# Mutating a helical minibinder against a DJ-1/PfpI domain-containing protein

The target is a DJ-1/PfpI domain-containing protein from a Puniceicoccaceae bacterium, possibly one domain of the full protein.

Target sequence: MQKTVLIILHPEFEEIEAITPIDLLRRADFQVITASTSNSHSVTSRGAITLRADSLLSDNLDSVFDALVIPGGPGIFNIRSDERIKSMLEEHRAYKKLIACICAAPLLLLDLGYNKDIPMTCHPSVENAFKKRQAVGTLKHENFITSRGAGTAIEFSLSIIEALTDKATASRIAKEVAL

Starting 68-residue minibinder: SDDPDDPDSPAGKKERAKYRRKAKLMVERAKELGDPELLRIALAIANGDNSPEARRAFDAKVKEVARQ

Predicted starting complex, target first:
């Protein structure tokens, strides 16, 4: 069965961290759906790149995906209060689905209290908020993948592929993109 | 006008279908957790219980599991 992945696009998202998993996960033959957190399918990144999301977040609230992927960027600080994202994260944890957050996005997991028991990595600019922090590029613990930022976006995406399929598939995609 | 608690309305049919899908997924999770109360609630909804009480109990248990 084809794996389903929701990638959340919020205003001022980090474009390397969003586009890398979109590209790599689609190479792995996943059904990747991008969802805008605003009322528009058009979402502008921190670098002034405008992407057209496949859907709105509001259209995806009734679905359980095999993975949620949240790119970072300064826009994370604006969506920390978004109850829809909070609720989706809680639901996907309850169903033991993969949750992958990069850069500042792990703050959303911190806000839910998950760092109490789950070791995480994050962007250095927010690292002091994380009591159970590991200073690594990408970290998988249970159903959570966290990663530092744009410079680790490829390893973040490959970790998601490995978690949803196997190491051989992740290695094939790494070779395909000339890693 | 469109009442999700009315099982014959379009919203009610959509709400029932949503809970049945989610409950079927939660049956497997409840077995993995060894949680007989969650299993009972999830099975009831998966087998057609569309009462507001069953939905509230299901939502409460899902939120509880999310904190574990």
């Amino acid at each position: 069965m084809q794996k389903t992945v929701l990638i959340i696009l919020h205003p001022e998202f980090e474009e390397i961290e969003a586009i890398t998993p979109i590209d790599l996960l689609r190479r792995a033959d996943f059904q990747v759906i991008t969802a805008s957190t605003s009322n528009s399918h058009s979402v502008t990144s921190r670098g002034a790149i405008t992407l057209r999301a496949d859907s709105l977040l509001s259209d995806n609230l009734d679905s359980v995906f095999d993975a949620l992927v949240i790119p970072g960027g300064p826009g994370i600080f604006n969506i920390r209060s978004d109850e829809r994202i909070k609720s989706m994260l809680e639901e996907h944890r309850a169903y033991k689905k993969l949750i992958a957050c990069i850069c500042a996005a792990p703050l959303l997991l911190l806000d839910l209290g998950y760092n109490k028991d789950i070791p995480m990595t994050c962007h250095p600019s927010v690292e002091n908020a994380f009591k159970k922090r590991q200073a690594v590029g990408t970290l998988k613990h249970e159903n959570f993948i966290t990663s530092r930022g744009a410079g680790t976006a490829i390893e973040f995406s490959l970790s998601i592929i490995e978690a949803l399929t196997d190491k051989a598939t992740a290695s094939r995609i790494a070779k395909e993109v000339a890693l | 006008s469109d009442d999700p608690d009315d099982p014959d309305s379009p919203a009610g049919k959509k709400e029932r279908a949503k809970y049945r899908r989610k409950a079927k997924l939660m049956v497997e999770r409840a077995k993995e957790l060894g949680d007989p109360e969650l299993l009972r609630i999830a099975l009831a909804i998966a087998n057609g219980d569309n009462s507001p009480e069953a939905r509230r109990a299901f939502d409460a248990k899902v939120k509880e599991v999310a904190r574990q």

## The site

The target presents a loop, Leu61 to Val64, beside a helical stretch bearing Glu90, Glu91, Arg93, Ala94 and Tyr95, with Lys96 and Tyr114 nearby. The surface mixes charged groups with nonpolar ones. The binder meets it with Lys18, Lys22, Leu25, Met26 and Arg29 from helix 1, and with Val65, Ala66 and Gln68 at the end of helix 3 and just beyond.

All structures and binding outcomes here are computed rather than measured. Each variant is made from the best design so far and compared with it.

## Lys22Asn

The binder's Lys22 lies against the target's Asp62, Val64 and Glu91, forms a salt bridge with Glu91, and hydrogen-bonds through its backbone to Tyr95. Lys22Asn gives a much worse predicted binder, which the model cannot place reliably on the target. Asparagine is short and neutral, so it probably loses both the reach and the charge that suit this acidic patch.

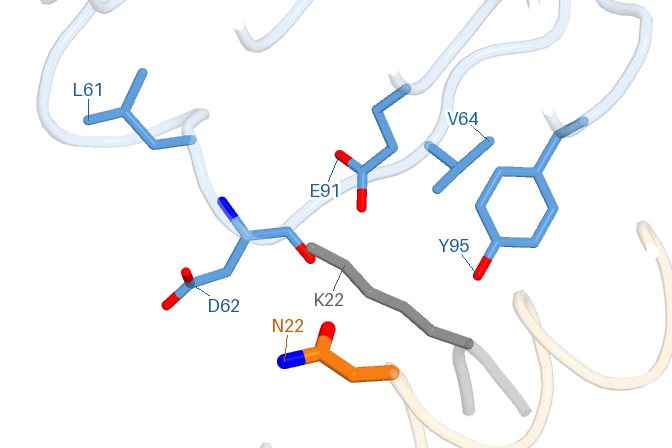
Lys22Asn overlaid on the earlier pose near target Asp62, Val64, Glu91 and Tyr95, with the old side chain gray, the new one orange and target residues blue. These views use one predicted model apiece and draw its polar contacts as dashes; the discussion ignores those that don't recur across predictions.

## Ala66Tyr

The binder's Ala66, in helix 3, rests against target Glu90 and makes a backbone hydrogen bond to Arg93. The model estimates that Ala66Tyr sharply diminishes binding. No dependable binding geometry emerges. The likely difficulty is size: where a methyl group already meets the target, an aromatic ring may have no room.

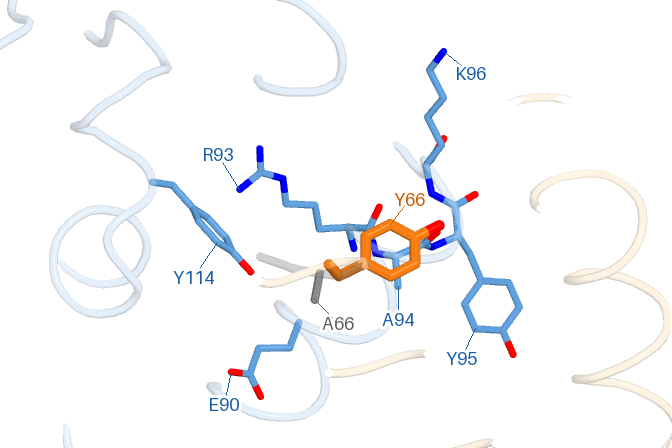
Ala66Tyr overlaid on the earlier pose near target Glu90, Arg93, Ala94 and Tyr114.

## Phe58Tyr

The binder's Phe58, also in helix 3, only grazes target Tyr95. When Phe58Tyr is introduced, predicted binding declines steeply, and the arrangement of the complex becomes uncertain. So faint a contact does not explain the loss. The added hydroxyl may be hard to accommodate in a nonpolar space between the binder's helices.

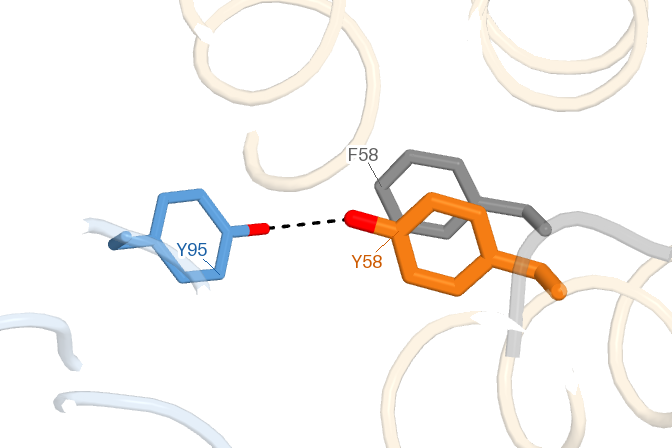
Phe58Tyr beside target Tyr95.

## Gln68Leu

Gln68, the binder's last residue, makes a backbone hydrogen bond to target Arg93. Gln68Leu brings essentially no change in predicted binding. Leucine keeps the same bond and adds no contact, as is reasonable for an interaction that needs only the main chain. The mutation is not carried forward.

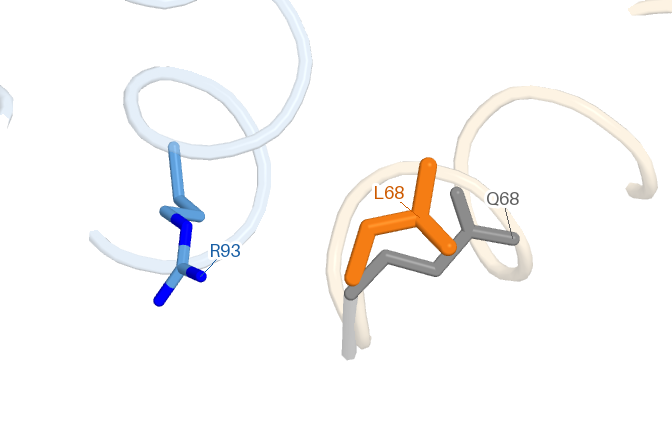
Gln68Leu beside target Arg93.

## Lys22Thr

This variant places threonine at binder position 22, where lysine spans the target's Asp62, Val64 and Glu91. The model estimates that Lys22Thr greatly weakens binding, and it finds no trustworthy pose. Like asparagine, threonine cannot form the salt bridge to Glu91. Both results suggest a need for a long, positive side chain, although they do not separate length from charge.

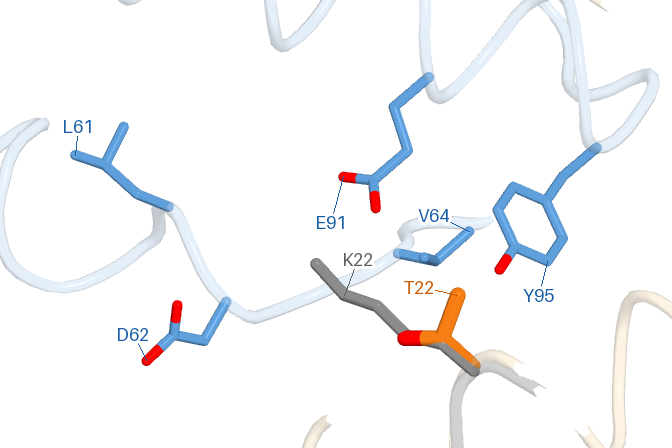
Lys22Thr overlaid on the earlier pose near target Asp62, Val64, Glu91 and Tyr95.

## Ala23Ser

The binder's Ala23, in helix 1, makes only marginal contact with target Tyr95. With Ala23Ser in place, predicted binding falls sharply and the binder's position is poorly defined. The contacts offer little explanation. Serine is more polar than alanine and less favorable in a helix, so it may unsettle the segment that presents Lys22 and Met26.

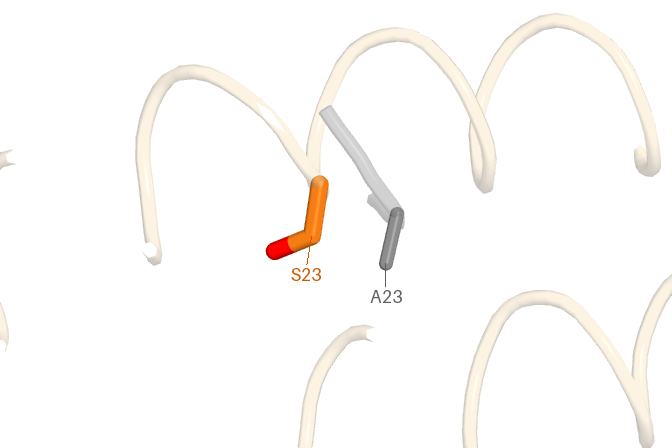
Ala23Ser overlaid on the earlier pose, with no target residue close enough to be drawn.

## Ala66Ile

Isoleucine here replaces the binder alanine that touches target Glu90 and bonds through its backbone to Arg93. Ala66Ile yields a far worse predicted binder, with no reliable placement. Isoleucine and tyrosine differ in shape and polarity, but both are much larger than alanine, which strengthens the inference that this position is cramped.

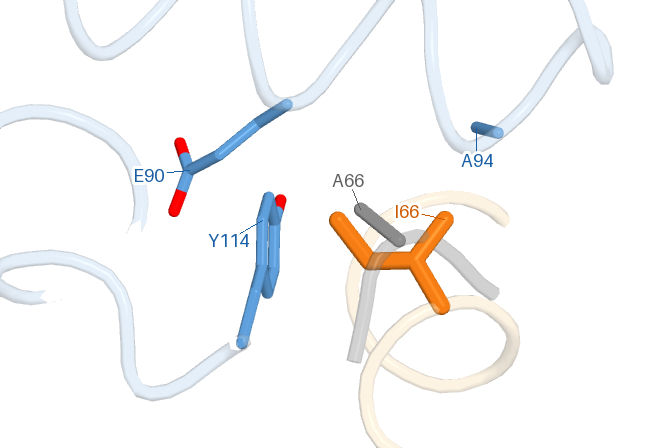
Ala66Ile overlaid on the earlier pose near target Glu90, Ala94 and Tyr114.

## Ala23Pro

This mutation puts proline in helix 1 of the binder, where Ala23 brushes target Tyr95. The model estimates that Ala23Pro strongly diminishes binding, and it does not settle on a convincing complex. Proline lacks the amide hydrogen needed for helical hydrogen bonding. Together with the serine result, this suggests that alanine serves mainly to keep helix 1 in shape.

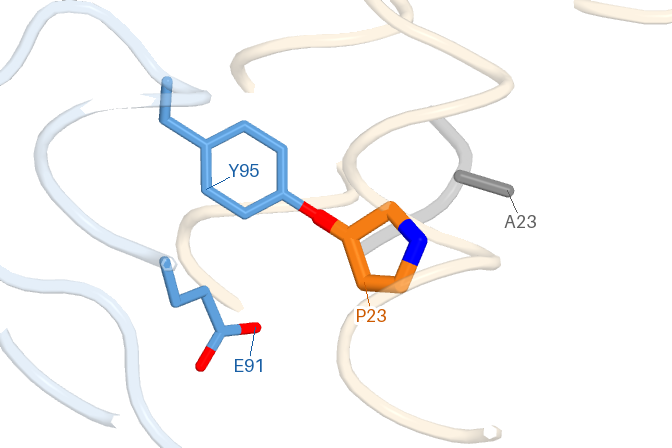
Ala23Pro near target Glu91 and Tyr95.

## Val62Asp

The binder's Val62, in helix 3, lightly touches the target's Ala94 and Tyr95. When Val62Asp is introduced, predicted binding drops heavily and the pose becomes unreliable. A carboxylate is probably costly in this nonpolar setting, and it may also be repelled by the target's nearby Glu91. Ala66, Phe58 and the rest of the starting sequence therefore still stand.

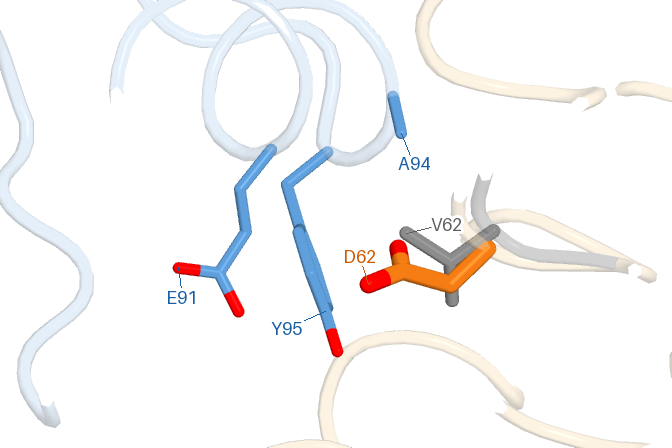
Val62Asp overlaid on the earlier pose near target Glu91, Ala94 and Tyr95.

## Ala66Gly

Glycine removes the methyl group of binder Ala66, the residue that meets target Glu90 and hydrogen-bonds to Arg93. Ala66Gly produces a better predicted binder and becomes the best design so far.

Gly66 gives up both of those contacts and makes a backbone hydrogen bond to target Tyr114, while the binder's Arg67 now lies against Glu90. In helix 1, Lys22 gains a hydrogen bond to the backbone of target Asp62 and no longer nestles against Glu91, and Leu25 loses contact with target Val64. Having no side chain probably lets the end of helix 3 settle differently in a tight space, consistent with the tyrosine and isoleucine results.

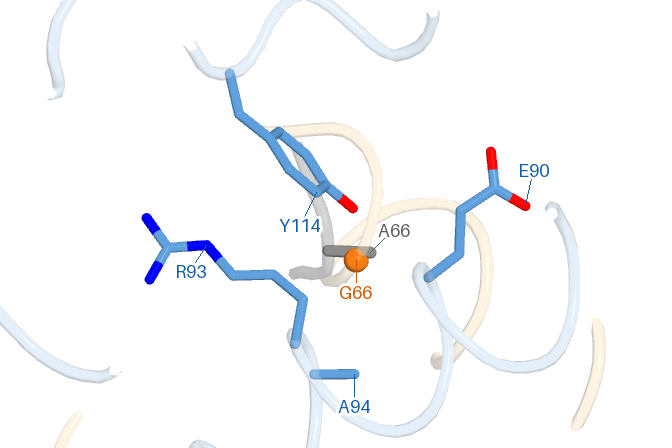
Ala66Gly near target Glu90, Arg93, Ala94 and Tyr114.

## Val65Leu

In the design carrying Gly66, the binder's Val65 sits against target Ala94. The model estimates that Val65Leu greatly boosts binding, and the mutation is carried forward.

Leu65 touches the same Ala94. Elsewhere, Lys22 loses its hydrogen bond to the backbone of target Asp62, Met26 no longer meets Ala94, and Arg67 no longer rests against Glu90. These changes do not account for the gain. Leucine reaches farther than valine and is more favorable in a helix, so it may cover Ala94 more closely and steady the end of helix 3.

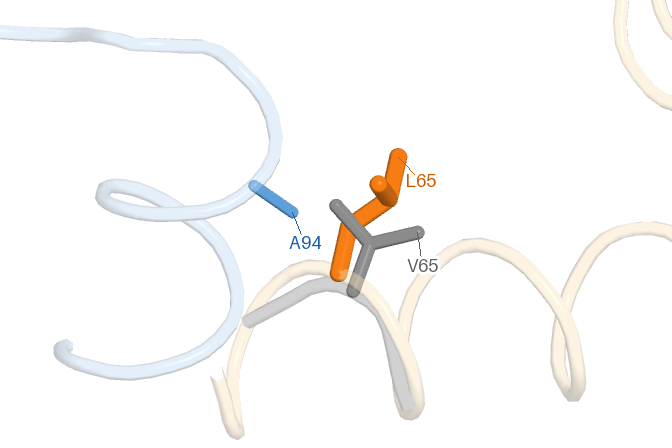
Val65Leu beside target Ala94.

## Arg29Tyr

The binder's Arg29, in helix 1, hydrogen-bonds to the backbone of target Ala94 and lies along Tyr95 and Lys96, close to the like charge of that lysine. When Arg29Tyr is introduced into the best design so far, predicted binding declines steeply.

Tyr29 keeps the contact with Lys96 but loses those with Ala94 and Tyr95, while the binder's Val62 comes to rest against Tyr95. Arginine is well suited to donating a hydrogen bond to a carbonyl at the end of a helix. That bond and the contact with Tyr95 appear to outweigh any repulsion from Lys96, and Arg29 stays.

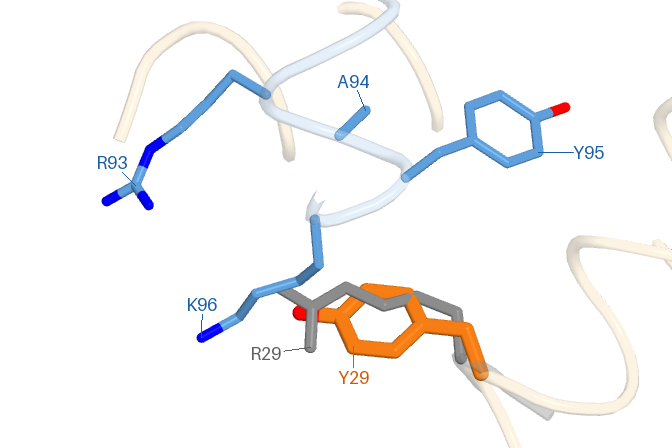
Arg29Tyr near target Arg93, Ala94, Tyr95 and Lys96.

## Leu43Gln

The binder's Leu43, in helix 2, has no persistent contact with the target. Leu43Gln gives a better predicted binder and joins Gly66 and Leu65 in the best design so far. Gln43 makes no lasting target contact either, so the interface does not explain the result. If the position is exposed, a polar side chain may suit the binder's own surface better.

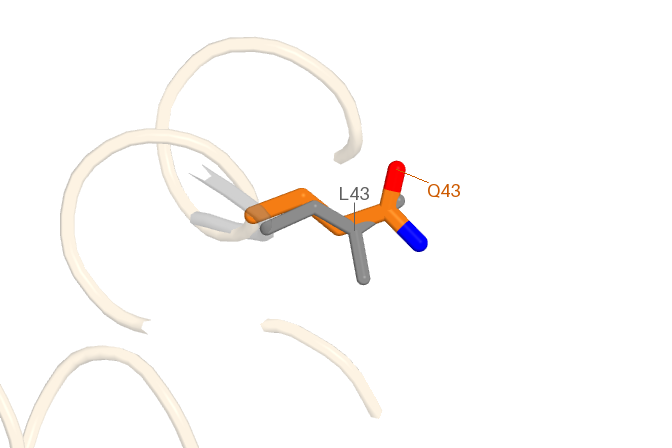
Leu43Gln, with no target residue close enough to be drawn.

## Asp8Asn

The binder's Asp8 lies in the loop before helix 1 and does not steadily engage the target. The model estimates that Asp8Asn severely diminishes binding, leaving the pose in doubt, so aspartate is retained. No lost target contact accounts for this. The carboxylate might help organize the start of helix 1, but that is conjecture.

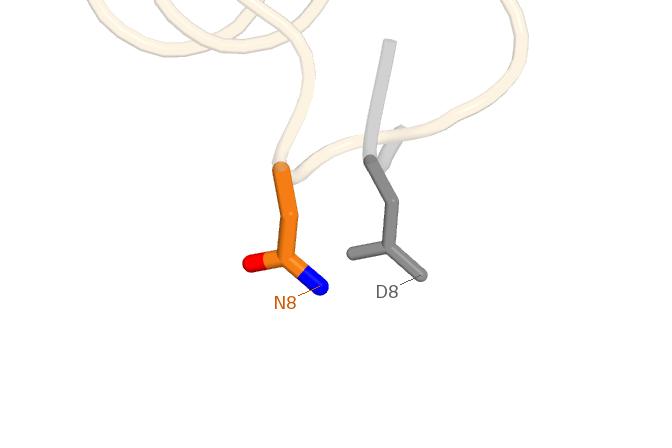
Asp8Asn overlaid on the earlier pose, with no target residue close enough to be drawn.

## Arg16Gln

The binder's Arg16 belongs to helix 1 and has no regular partner on the target. When Arg16Gln is introduced, predicted binding holds about steady. Gln16 also stays clear of the target, suggesting that this charge contributes little to recognition. The mutation is not adopted.

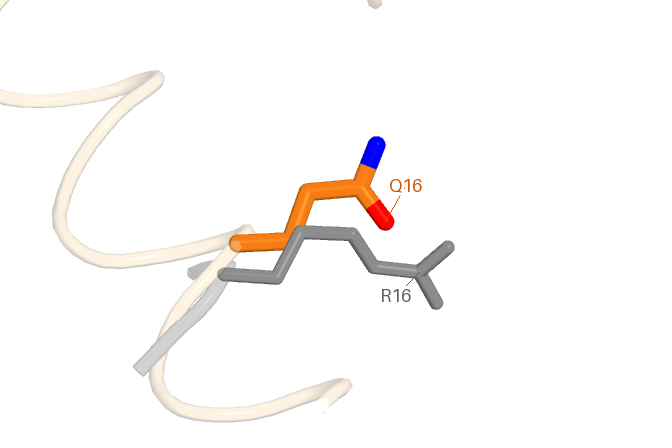
Arg16Gln, with no target residue close enough to be drawn.

## The resulting design

The best design overall carries Leu43Gln + Val65Leu + Ala66Gly. It is predicted to bind far better than the starting design, and its interface is modelled with confidence.

Final sequence: SDDPDDPDSPAGKKERAKYRRKAKLMVERAKELGDPELLRIAQAIANGDNSPEARRAFDAKVKELGRQ

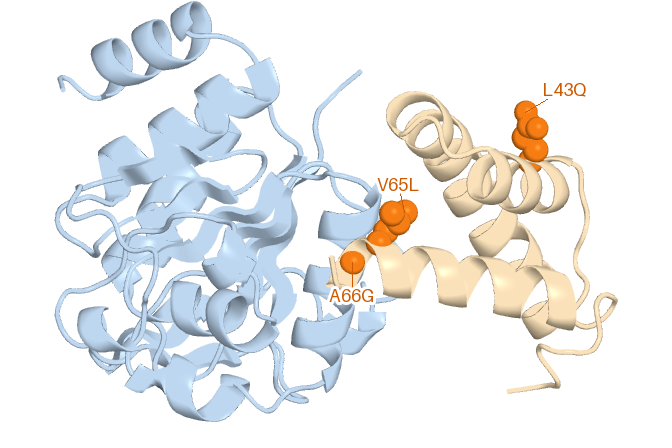
The final complex, with the target pale blue, the binder pale orange and side chains that differ from the start as orange spheres.

## What this target wants from a binder

On helix 1, the predictions favor long, positive side chains facing the target's acidic patch: Lys18 pairs with Asp62 and Lys22 with Glu91, although only position 22 was varied. Nonpolar Leu25 covers target Val64 and Tyr95, and Met26 also meets Tyr95. At position 29, arginine is preferred to tyrosine, probably because it reaches the backbone of target Ala94.

On helix 3, the predictions favor leucine at position 65 against target Ala94 and glycine at position 66, whose backbone bonds to Tyr114. Arg67 completes this edge with a salt bridge to target Glu90. Away from the interface, glutamine is preferred to leucine at binder position 43.

The changes to avoid in the binder, according to the predictions, are short neutral residues at 22, bulk at 66, a negative charge at 62, tyrosine at 58, serine or proline at 23, and asparagine at 8. Several of these positions have little or no contact with the target, which suggests that the residues holding the binder in shape need as much care as those that form the interface.